The target was an archaeal adenosylmethionine decarboxylase.

Target sequence: MNGQHFILDAVCGTEERAKLDDEKLMQKVLSELPDVIKMNKLAAPFIVRGAEHNPGLTGVAIIETSNIVLHTFTETGKFSLDIFSVRQIDEEKVLEYMREKFNFKILRRNMFERL

Starting antibody Fv, numbered sequentially along each chain: VH: QVQLVQSGAEVKKPGASVKVSCKASGYTITAYLLSWVRQAPGQGLEWMGVIIGPDYTFYAQKLQGRVTMTTDTSTSTAYMELRSLRSDDTAVYYCARDDGLSLAVWGQGTTVTVSS VL: DIQMTQSPSSLSASVGDRVTITCRASEDIYNYLSWYQQKPGKAPKLLIYAASKLQTGVPSRFSGSGSGTDFTLTISSLQPEDFATYYCQQSYSLDTFGQGTKLEIK

Predicted starting complex, target first:
Amino acid sequence: MNGQHFILDAVCGTEERAKLDDEKLMQKVLSELPDVIKMNKLAAPFIVRGAEHNPGLTGVAIIETSNIVLHTFTETGKFSLDIFSVRQIDEEKVLEYMREKFNFKILRRNMFERL
Amino acid sequence: QVQLVQSGAEVKKPGASVKVSCKASGYTITAYLLSWVRQAPGQGLEWMGVIIGPDYTFYAQKLQGRVTMTTDTSTSTAYMELRSLRSDDTAVYYCARDDGLSLAVWGQGTTVTVSS
Amino acid sequence: DIQMTQSPSSLSASVGDRVTITCRASEDIYNYLSWYQQKPGKAPKLLIYAASKLQTGVPSRFSGSGSGTDFTLTISSLQPEDFATYYCQQSYSLDTFGQGTKLEIK
């Protein structure tokens, strides 16, 4: 089995939009998700605040031969999660983890094979 | 007081278009999602689509290509336009404020009748 | 698409009865399930969200239970104003409604 790319686009419940701007929560998510997908971290997550015109956070987990990217859009309550792994991704465990951190409606999800 | 007030009833011929308005008061219209739901006579509720913020939309698959949902933030009004109308588009059309979990606030409904 | 199937399609009951209506999802939707009441000529009214949480202003005789794929709306003691059509709705993914359950007198 080659690697995979999981894409999740979602919108949080209105009461939870503040979580999408919480840098400590994003750091926690990006520090813990590598364990969920059974990959070794290479560095602490990098988290950057977006421009004033597009408020939100972008965070990257750099993991062995792989990565996790989380973008949040605080004005709309949307987030996009991208996971590239050289291994098979357990989609159900990723969703279970994200549901522990956020209430959200799934807008789109896809799983692609990667070389 | 949160309220959604919709435009009045419309009678259309097959092939025409209809544009229903939904004016929001008591909150900032882009702060919540706004869903559109229709109900044919004697039938159940059918979700049509959602607009998130000013211009991010997702539509029900069967309506893709025929529906457009927009928001005019300056007038606090959302619009749903349905094109290439057919007789089975005869329904009551509702807008509803969507907090991502449920639809707690509904417009009064707009009856659209499509007949030859 | 997540399909929502309600049961029964209709039922008759008397004032004071305990009534249950069920809703089944075609896949696991956790607790992302809402219940609505609709009277003829009126917009739907939210009763229950997150499977079991009572919306503000809704009488406590209404309750919701379930998670995953099987959900139940219960009216503990039916009142005259409760005769209506009831819909479940999932919000786990892009919304879908059940087909409705018509609750009639007698």

All structures and binding effects described here were predicted computationally, not measured in a laboratory.

## Light-chain Y92F

In the starting design, the first reference, light-chain Tyr92 of CDR-L3 rested against target Arg99 and Ile106 and shared a backbone-to-backbone hydrogen bond with the latter. Y92F removed only its hydroxyl. The change was predicted to destabilize the complex severely. The variant could not be placed reliably on the target, which suggested that a polar group mattered here, although no specific bond had been assigned to the hydroxyl.

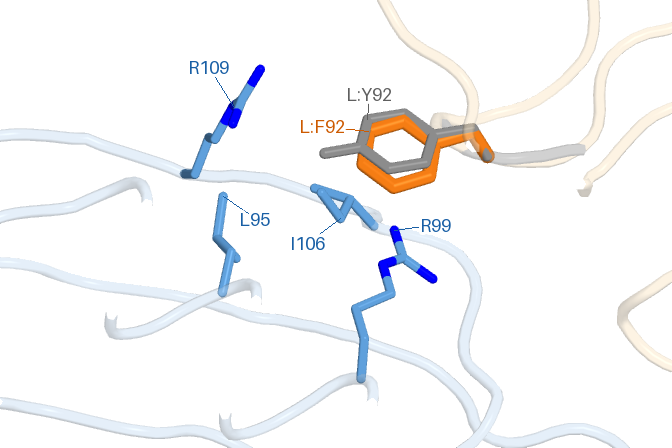
Light-chain Y92F overlaid on the reference pose near target Arg99 and Ile106, with the old side chain gray, the new one orange and target residues blue. Only one of the repeated predictions is pictured each time, with dashes for its possible hydrogen bonds; a bond that most other predictions lack is treated as absent in the text.

## Heavy-chain Y56R

Y56R introduced arginine in place of heavy-chain Tyr56, a CDR-H2 residue that lay against target Lys78. The variant outperformed the starting design in silico and became the reference. Arg56 sat near target Arg108, another positive charge, and a salt bridge between heavy-chain Asp98 and target Lys105 disappeared. Both would ordinarily be unfavorable, so the contacts did not explain the gain.

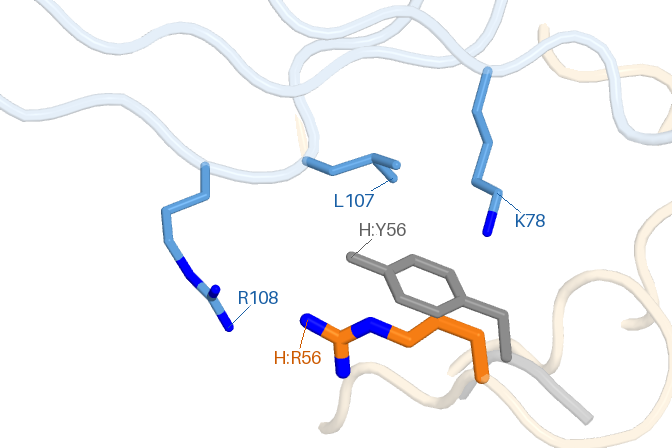
Heavy-chain Y56R with target Lys78, Leu107 and Arg108.

## Light-chain D95N

Light-chain Asp95 in CDR-L3 formed a salt bridge with target Lys105, and D95N exchanged its carboxylate for a neutral amide. This was predicted to diminish binding sharply. No dependable binding geometry emerged. Because the two side chains are nearly the same size, loss of the charge pair was the likely cause.

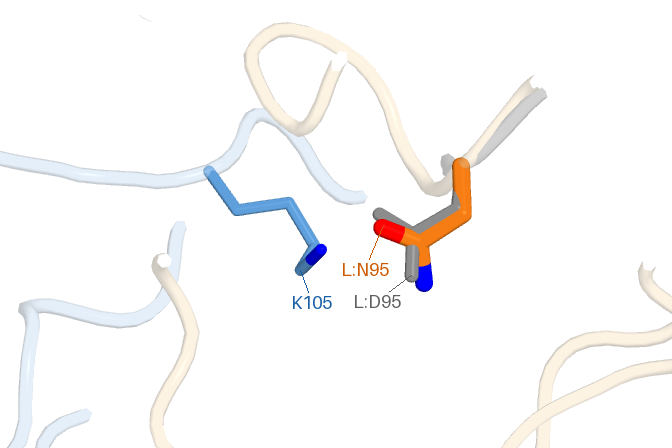
Light-chain D95N overlaid on the reference pose beside target Lys105.

## Heavy-chain F58Y

F58Y added a hydroxyl to heavy-chain Phe58, whose ring in CDR-H2 contacted target Leu107. In silico, the variant underperformed the reference. Tyr58 still met Leu107, while heavy-chain Arg56 now lay near target Lys78 instead of Arg108. The hydroxyl may have suited this nonpolar contact poorly or disturbed the nearby arginine.

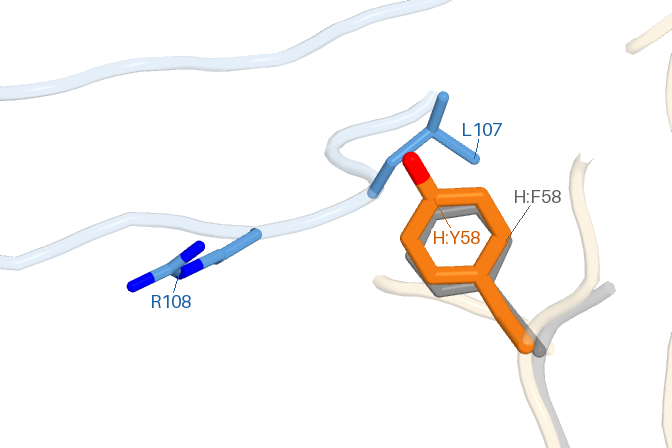
Heavy-chain F58Y with target Leu107 and Arg108.

## Light-chain Y92N

Y92N replaced the ring of light-chain Tyr92 with a short amide. In the reference, this tyrosine leaned on target Arg99 and Ile106 and hydrogen-bonded to both through its backbone. The change was predicted to destabilize the complex. Asn92 kept both backbone bonds and added a side-chain bond to Arg99, but the ring's packing was gone. Heavy-chain Leu101 also left target Gly13, and light-chain Tyr32 lost its bond to the backbone of target Phe104. As the penalty was milder than for Y92F, polarity may have partly compensated for the missing ring.

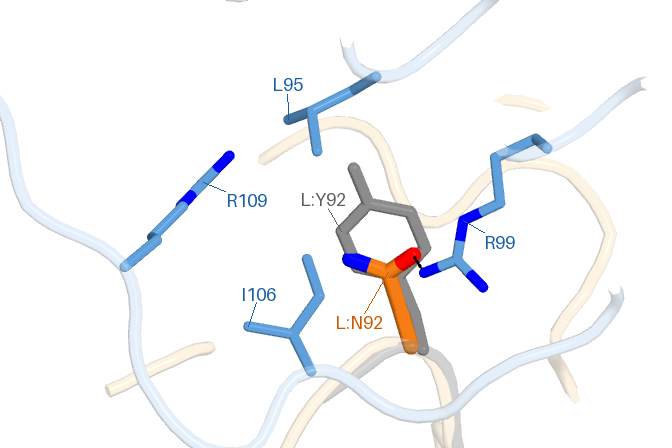
Light-chain Y92N with target Leu95, Arg99, Ile106 and Arg109.

## Heavy-chain I52R

Heavy-chain Ile52 of CDR-H2 nestled against target Lys78 and Leu107, and I52R made it longer and positively charged. A large loss of binding was predicted, and the variant had no well-defined position on the target. Arginine was probably a poor match for a site bordered by a hydrophobic leucine and a positive lysine.

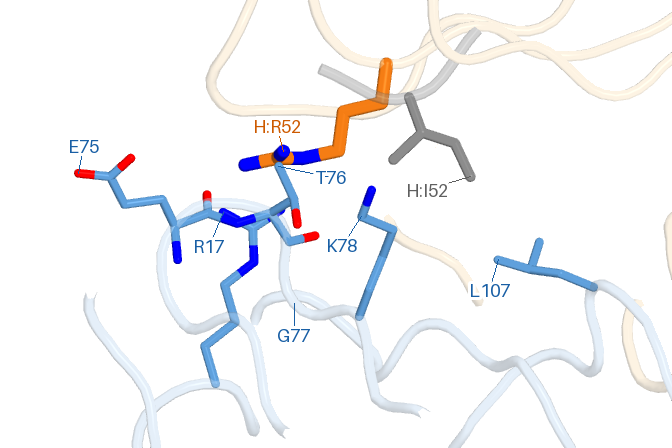
Heavy-chain I52R overlaid on the reference pose among target residues including Glu75, Lys78 and Leu107.

## Heavy-chain G53N

G53N gave a polar side chain to heavy-chain Gly53, which only grazed target Thr76 from CDR-H2. The variant underperformed the reference by a wide margin in silico. Its placement was too uncertain to assign contacts. The loop may have needed glycine's small size or its access to unusual backbone angles.

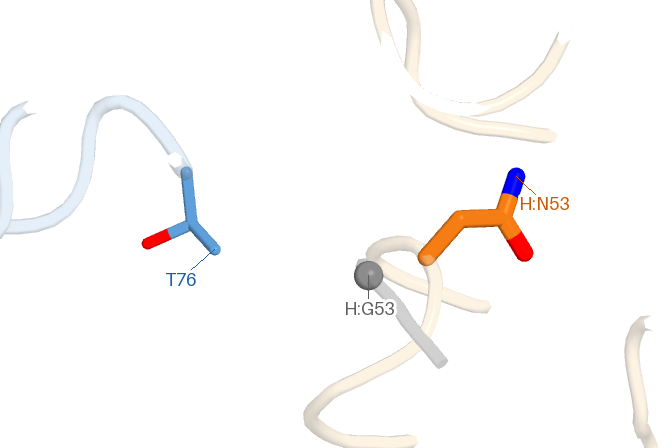
Heavy-chain G53N beside target Thr76.

## Heavy-chain L33E

In CDR-H1, heavy-chain Leu33 made a hydrophobic contact with target Val11. Its replacement by glutamate, L33E, was predicted to destabilize the complex greatly. No trustworthy arrangement of the partners was obtained. A carboxylate pressed against valine would presumably give up water without gaining a polar partner in return.

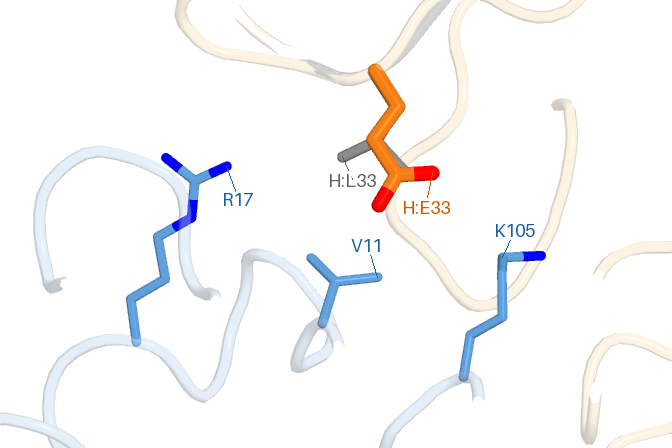
Heavy-chain L33E overlaid on the reference pose with target Val11, Arg17 and Lys105.

## Heavy-chain D99T

D99T placed threonine at heavy-chain Asp99 in CDR-H3, whose main chain hydrogen-bonded to target Thr14. The change was predicted to diminish binding markedly. The bonds to Thr14 survived, though light-chain Tyr32 lost its bond to the backbone of target Phe104. The local contacts did not account for so large an effect; aspartate's charge or its influence on loop shape may have mattered.

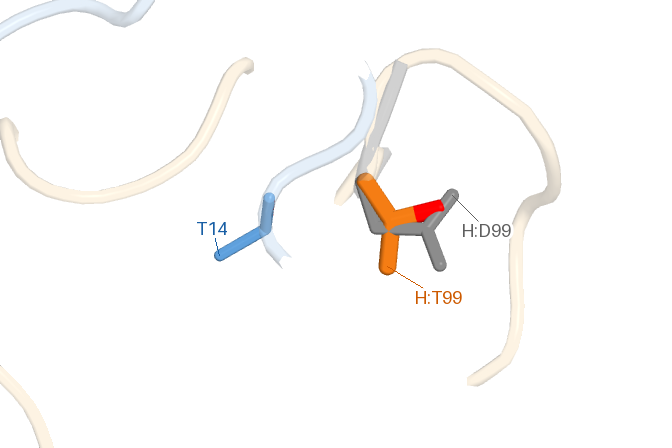
Heavy-chain D99T beside target Thr14.

## Light-chain S93A

Light-chain Ser93 in CDR-L3 made only glancing contact with target Lys105 and Ile106, and S93A removed its hydroxyl. This change was predicted to boost binding, and it joined heavy-chain Y56R in the reference. Ala93 remained just as marginal a contact, so no new interaction explained the result. Alanine may have favored the bound shape of the loop or cost less to shield from water.

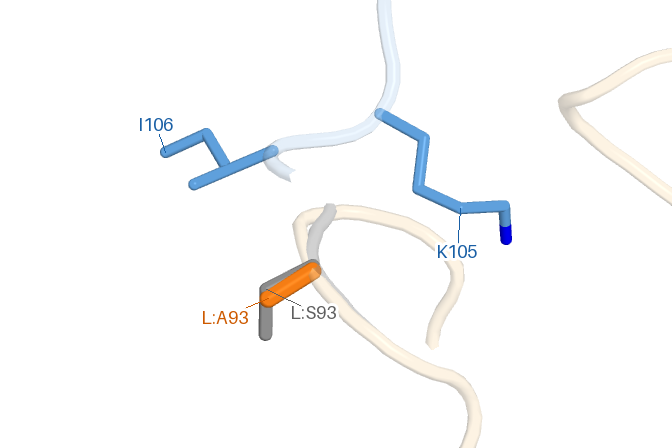
Light-chain S93A with target Lys105 and Ile106.

## Heavy-chain A31L

A31L enlarged heavy-chain Ala31, a CDR-H1 residue that hydrogen-bonded to target Arg17 through its backbone. The variant underperformed the reference in silico. Leu31 preserved that bond and added no contact. Its larger hydrophobic side chain may have been left exposed, with no matching surface on the target.

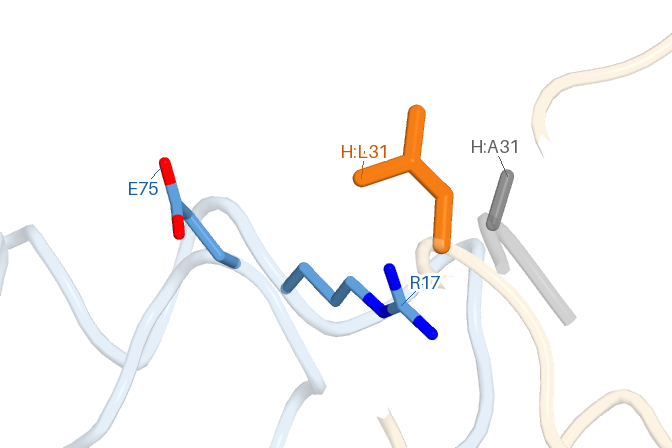
Heavy-chain A31L with target Arg17 and Glu75.

## Heavy-chain G100F

The backbone of heavy-chain Gly100 in CDR-H3 formed a hydrogen bond to target Lys105. G100F installed an aromatic ring there and was predicted to destabilize the complex strongly. Phe100 reached target Cys12, Gly13, Asn103, Phe104 and Lys105, and light-chain Ala93 gained a backbone bond to that lysine. However, position 100 lost its own hydrogen bond, and heavy-chain Tyr32 and Asp99 both lost their hold on target Thr14. The ring seemed to have made room for itself by displacing more valuable interactions.

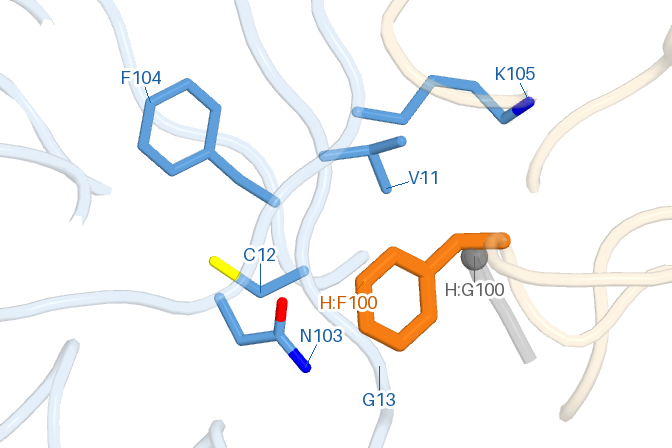
Heavy-chain G100F with target Val11 to Gly13 and Asn103 to Lys105.

## Heavy-chain G53W

G53W put tryptophan at heavy-chain Gly53, on the fringe of target Thr76. The computed outcome was greatly diminished binding. Despite its bulk, Trp53 scarcely engaged Thr76, and the backbone bond from heavy-chain Gly100 to target Lys105 was lost. With asparagine and tryptophan both costly, a need for glycine in this loop became more plausible.

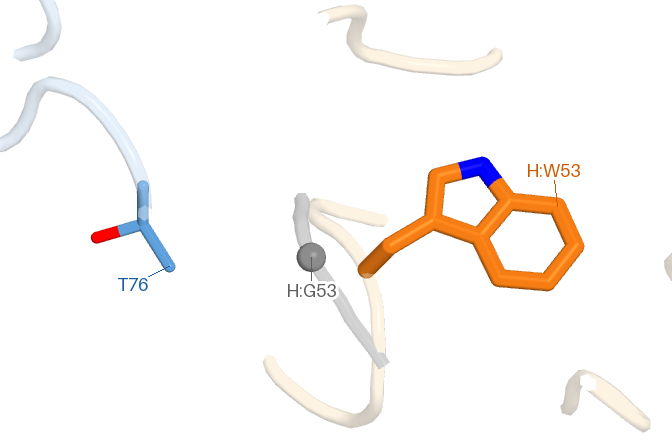
Heavy-chain G53W beside target Thr76.

## Light-chain L94Y

Light-chain Leu94 of CDR-L3 sat against target Leu107, and its backbone paired with that of target Ile106. L94Y substituted the longer, more rigid tyrosine. In silico, this variant underperformed badly, yielding no reliable model of the complex. The ring probably could not fit the leucine's space while preserving the backbone pairing.

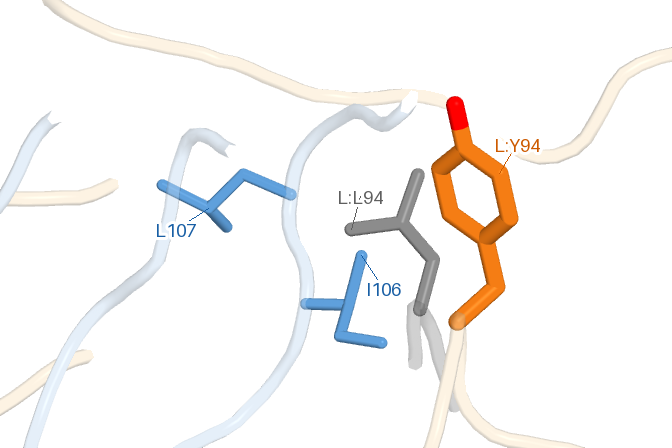
Light-chain L94Y with target Ile106 and Leu107.

## Light-chain Y92W

Y92W exchanged the phenol of light-chain Tyr92, which lay along target Arg99 and Ile106, for a larger indole. Severe destabilization of the complex was predicted, and the binding geometry was unresolved. Of the replacements tried here, both aromatics fared worse than asparagine. A ring alone thus appeared insufficient, and tyrosine may have combined the appropriate size with a well-placed polar group.

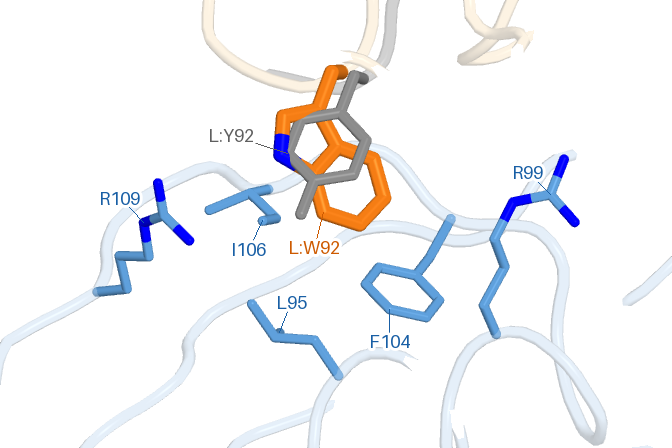
Light-chain Y92W overlaid on the reference pose near target Arg99, Phe104 and Ile106.

## Heavy-chain G100A

G100A added a methyl group to heavy-chain Gly100, whose contact was a backbone hydrogen bond to target Lys105. The change was predicted to stabilize the complex and was carried into the reference. Ala100 retained the bond and touched target Val11, while heavy-chain Leu101 gained contact with target Asn103. The methyl apparently filled a small gap without the disruption around target Thr14 seen with phenylalanine.

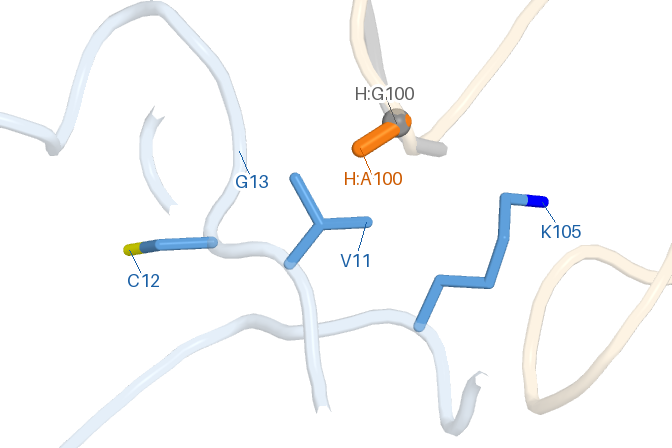
Heavy-chain G100A with target Val11, Cys12, Gly13 and Lys105.

## Light-chain S91E

Light-chain Ser91 in CDR-L3 lightly brushed target Phe104 and Lys105, and S91E brought a negative charge to this spot. The change was predicted to diminish binding. Glu91 did form a salt bridge with Lys105, but heavy-chain Leu101 lost contact with target Asn103, and light-chain Tyr32 lost its hydrogen bond to target Arg99. Since light-chain Asp95 already paired with the lysine, another acid probably offered too little to offset these losses.

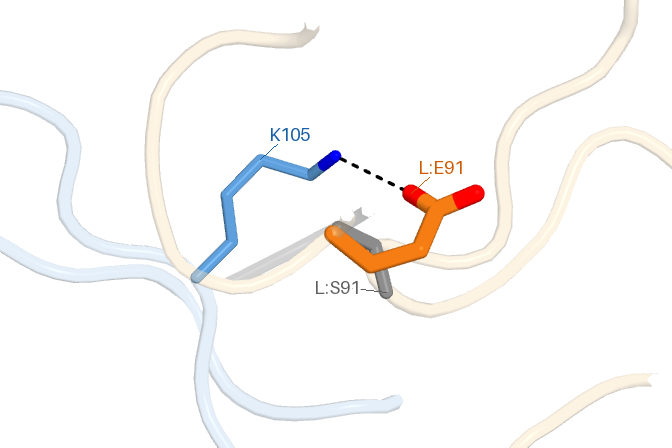
Light-chain S91E beside target Lys105.

## Heavy-chain A31K

A31K introduced lysine at heavy-chain Ala31, whose main chain bonded to target Arg17. The variant performed about as well as the reference in silico, and alanine was retained. Lys31 made the same bond and nothing further. Compared with leucine, a flexible charged side chain may have been easier to leave in solvent.

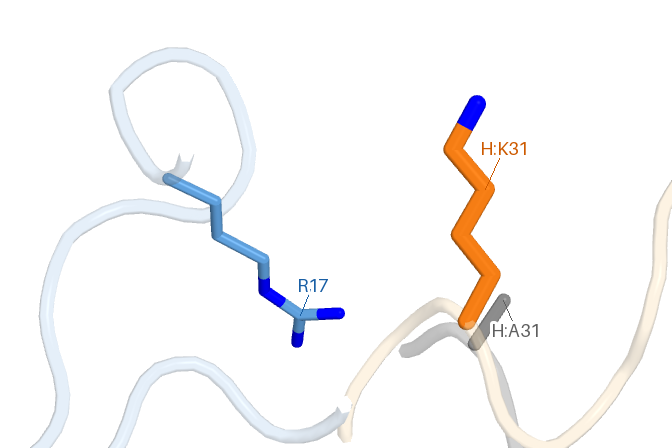
Heavy-chain A31K beside target Arg17.

## Final design and predicted preferences

The best design combined heavy-chain Y56R and G100A with light-chain S93A, and it far outperformed the starting design in silico, with a confidently modelled interface.

Final sequence: VH: QVQLVQSGAEVKKPGASVKVSCKASGYTITAYLLSWVRQAPGQGLEWMGVIIGPDRTFYAQKLQGRVTMTTDTSTSTAYMELRSLRSDDTAVYYCARDDALSLAVWGQGTTVTVSS VL: DIQMTQSPSSLSASVGDRVTITCRASEDIYNYLSWYQQKPGKAPKLLIYAASKLQTGVPSRFSGSGSGTDFTLTISSLQPEDFATYYCQQSYALDTFGQGTKLEIK

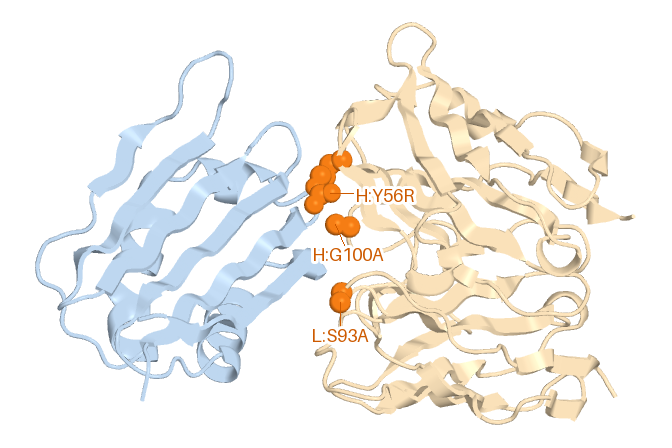
The final complex, with the target pale blue, the antibody pale orange and the side chains that differ from the start as orange spheres.

The predictions favored a binder that gripped the target strand around Lys105 to Leu107 through CDR-L3. On the light chain, this meant a negative charge at Asp95 for target Lys105, an aliphatic side chain at Leu94 for target Leu107, and tyrosine at 92 for target Arg99 and Ile106, with alanine preferred to serine at 93. Light-chain Tyr30 and Tyr32 also met target Arg99, and light-chain Glu27 paired with target Arg109, but these positions were not varied.

On the heavy chain, the predictions favored nonpolar Leu33, Ile52 and Phe58 over the patch formed by target Val11 and Leu107. Heavy-chain position 100 did best with alanine, small enough to reach target Val11 while the neighboring Asp99 stayed bonded to target Thr14. Glycine at heavy-chain 53, arginine at 56 and aspartate at 99 were also preferred, for reasons the contacts left unclear.

The predictions disfavored charges at the hydrophobic heavy-chain positions 33 and 52, bulky rings at heavy-chain 53 and 100 or light-chain 94, added hydrophobic bulk at heavy-chain 31, and neutralization of light-chain Asp95. Neither broader packing nor an extra salt bridge was predicted to help when it came at the expense of existing hydrogen bonds.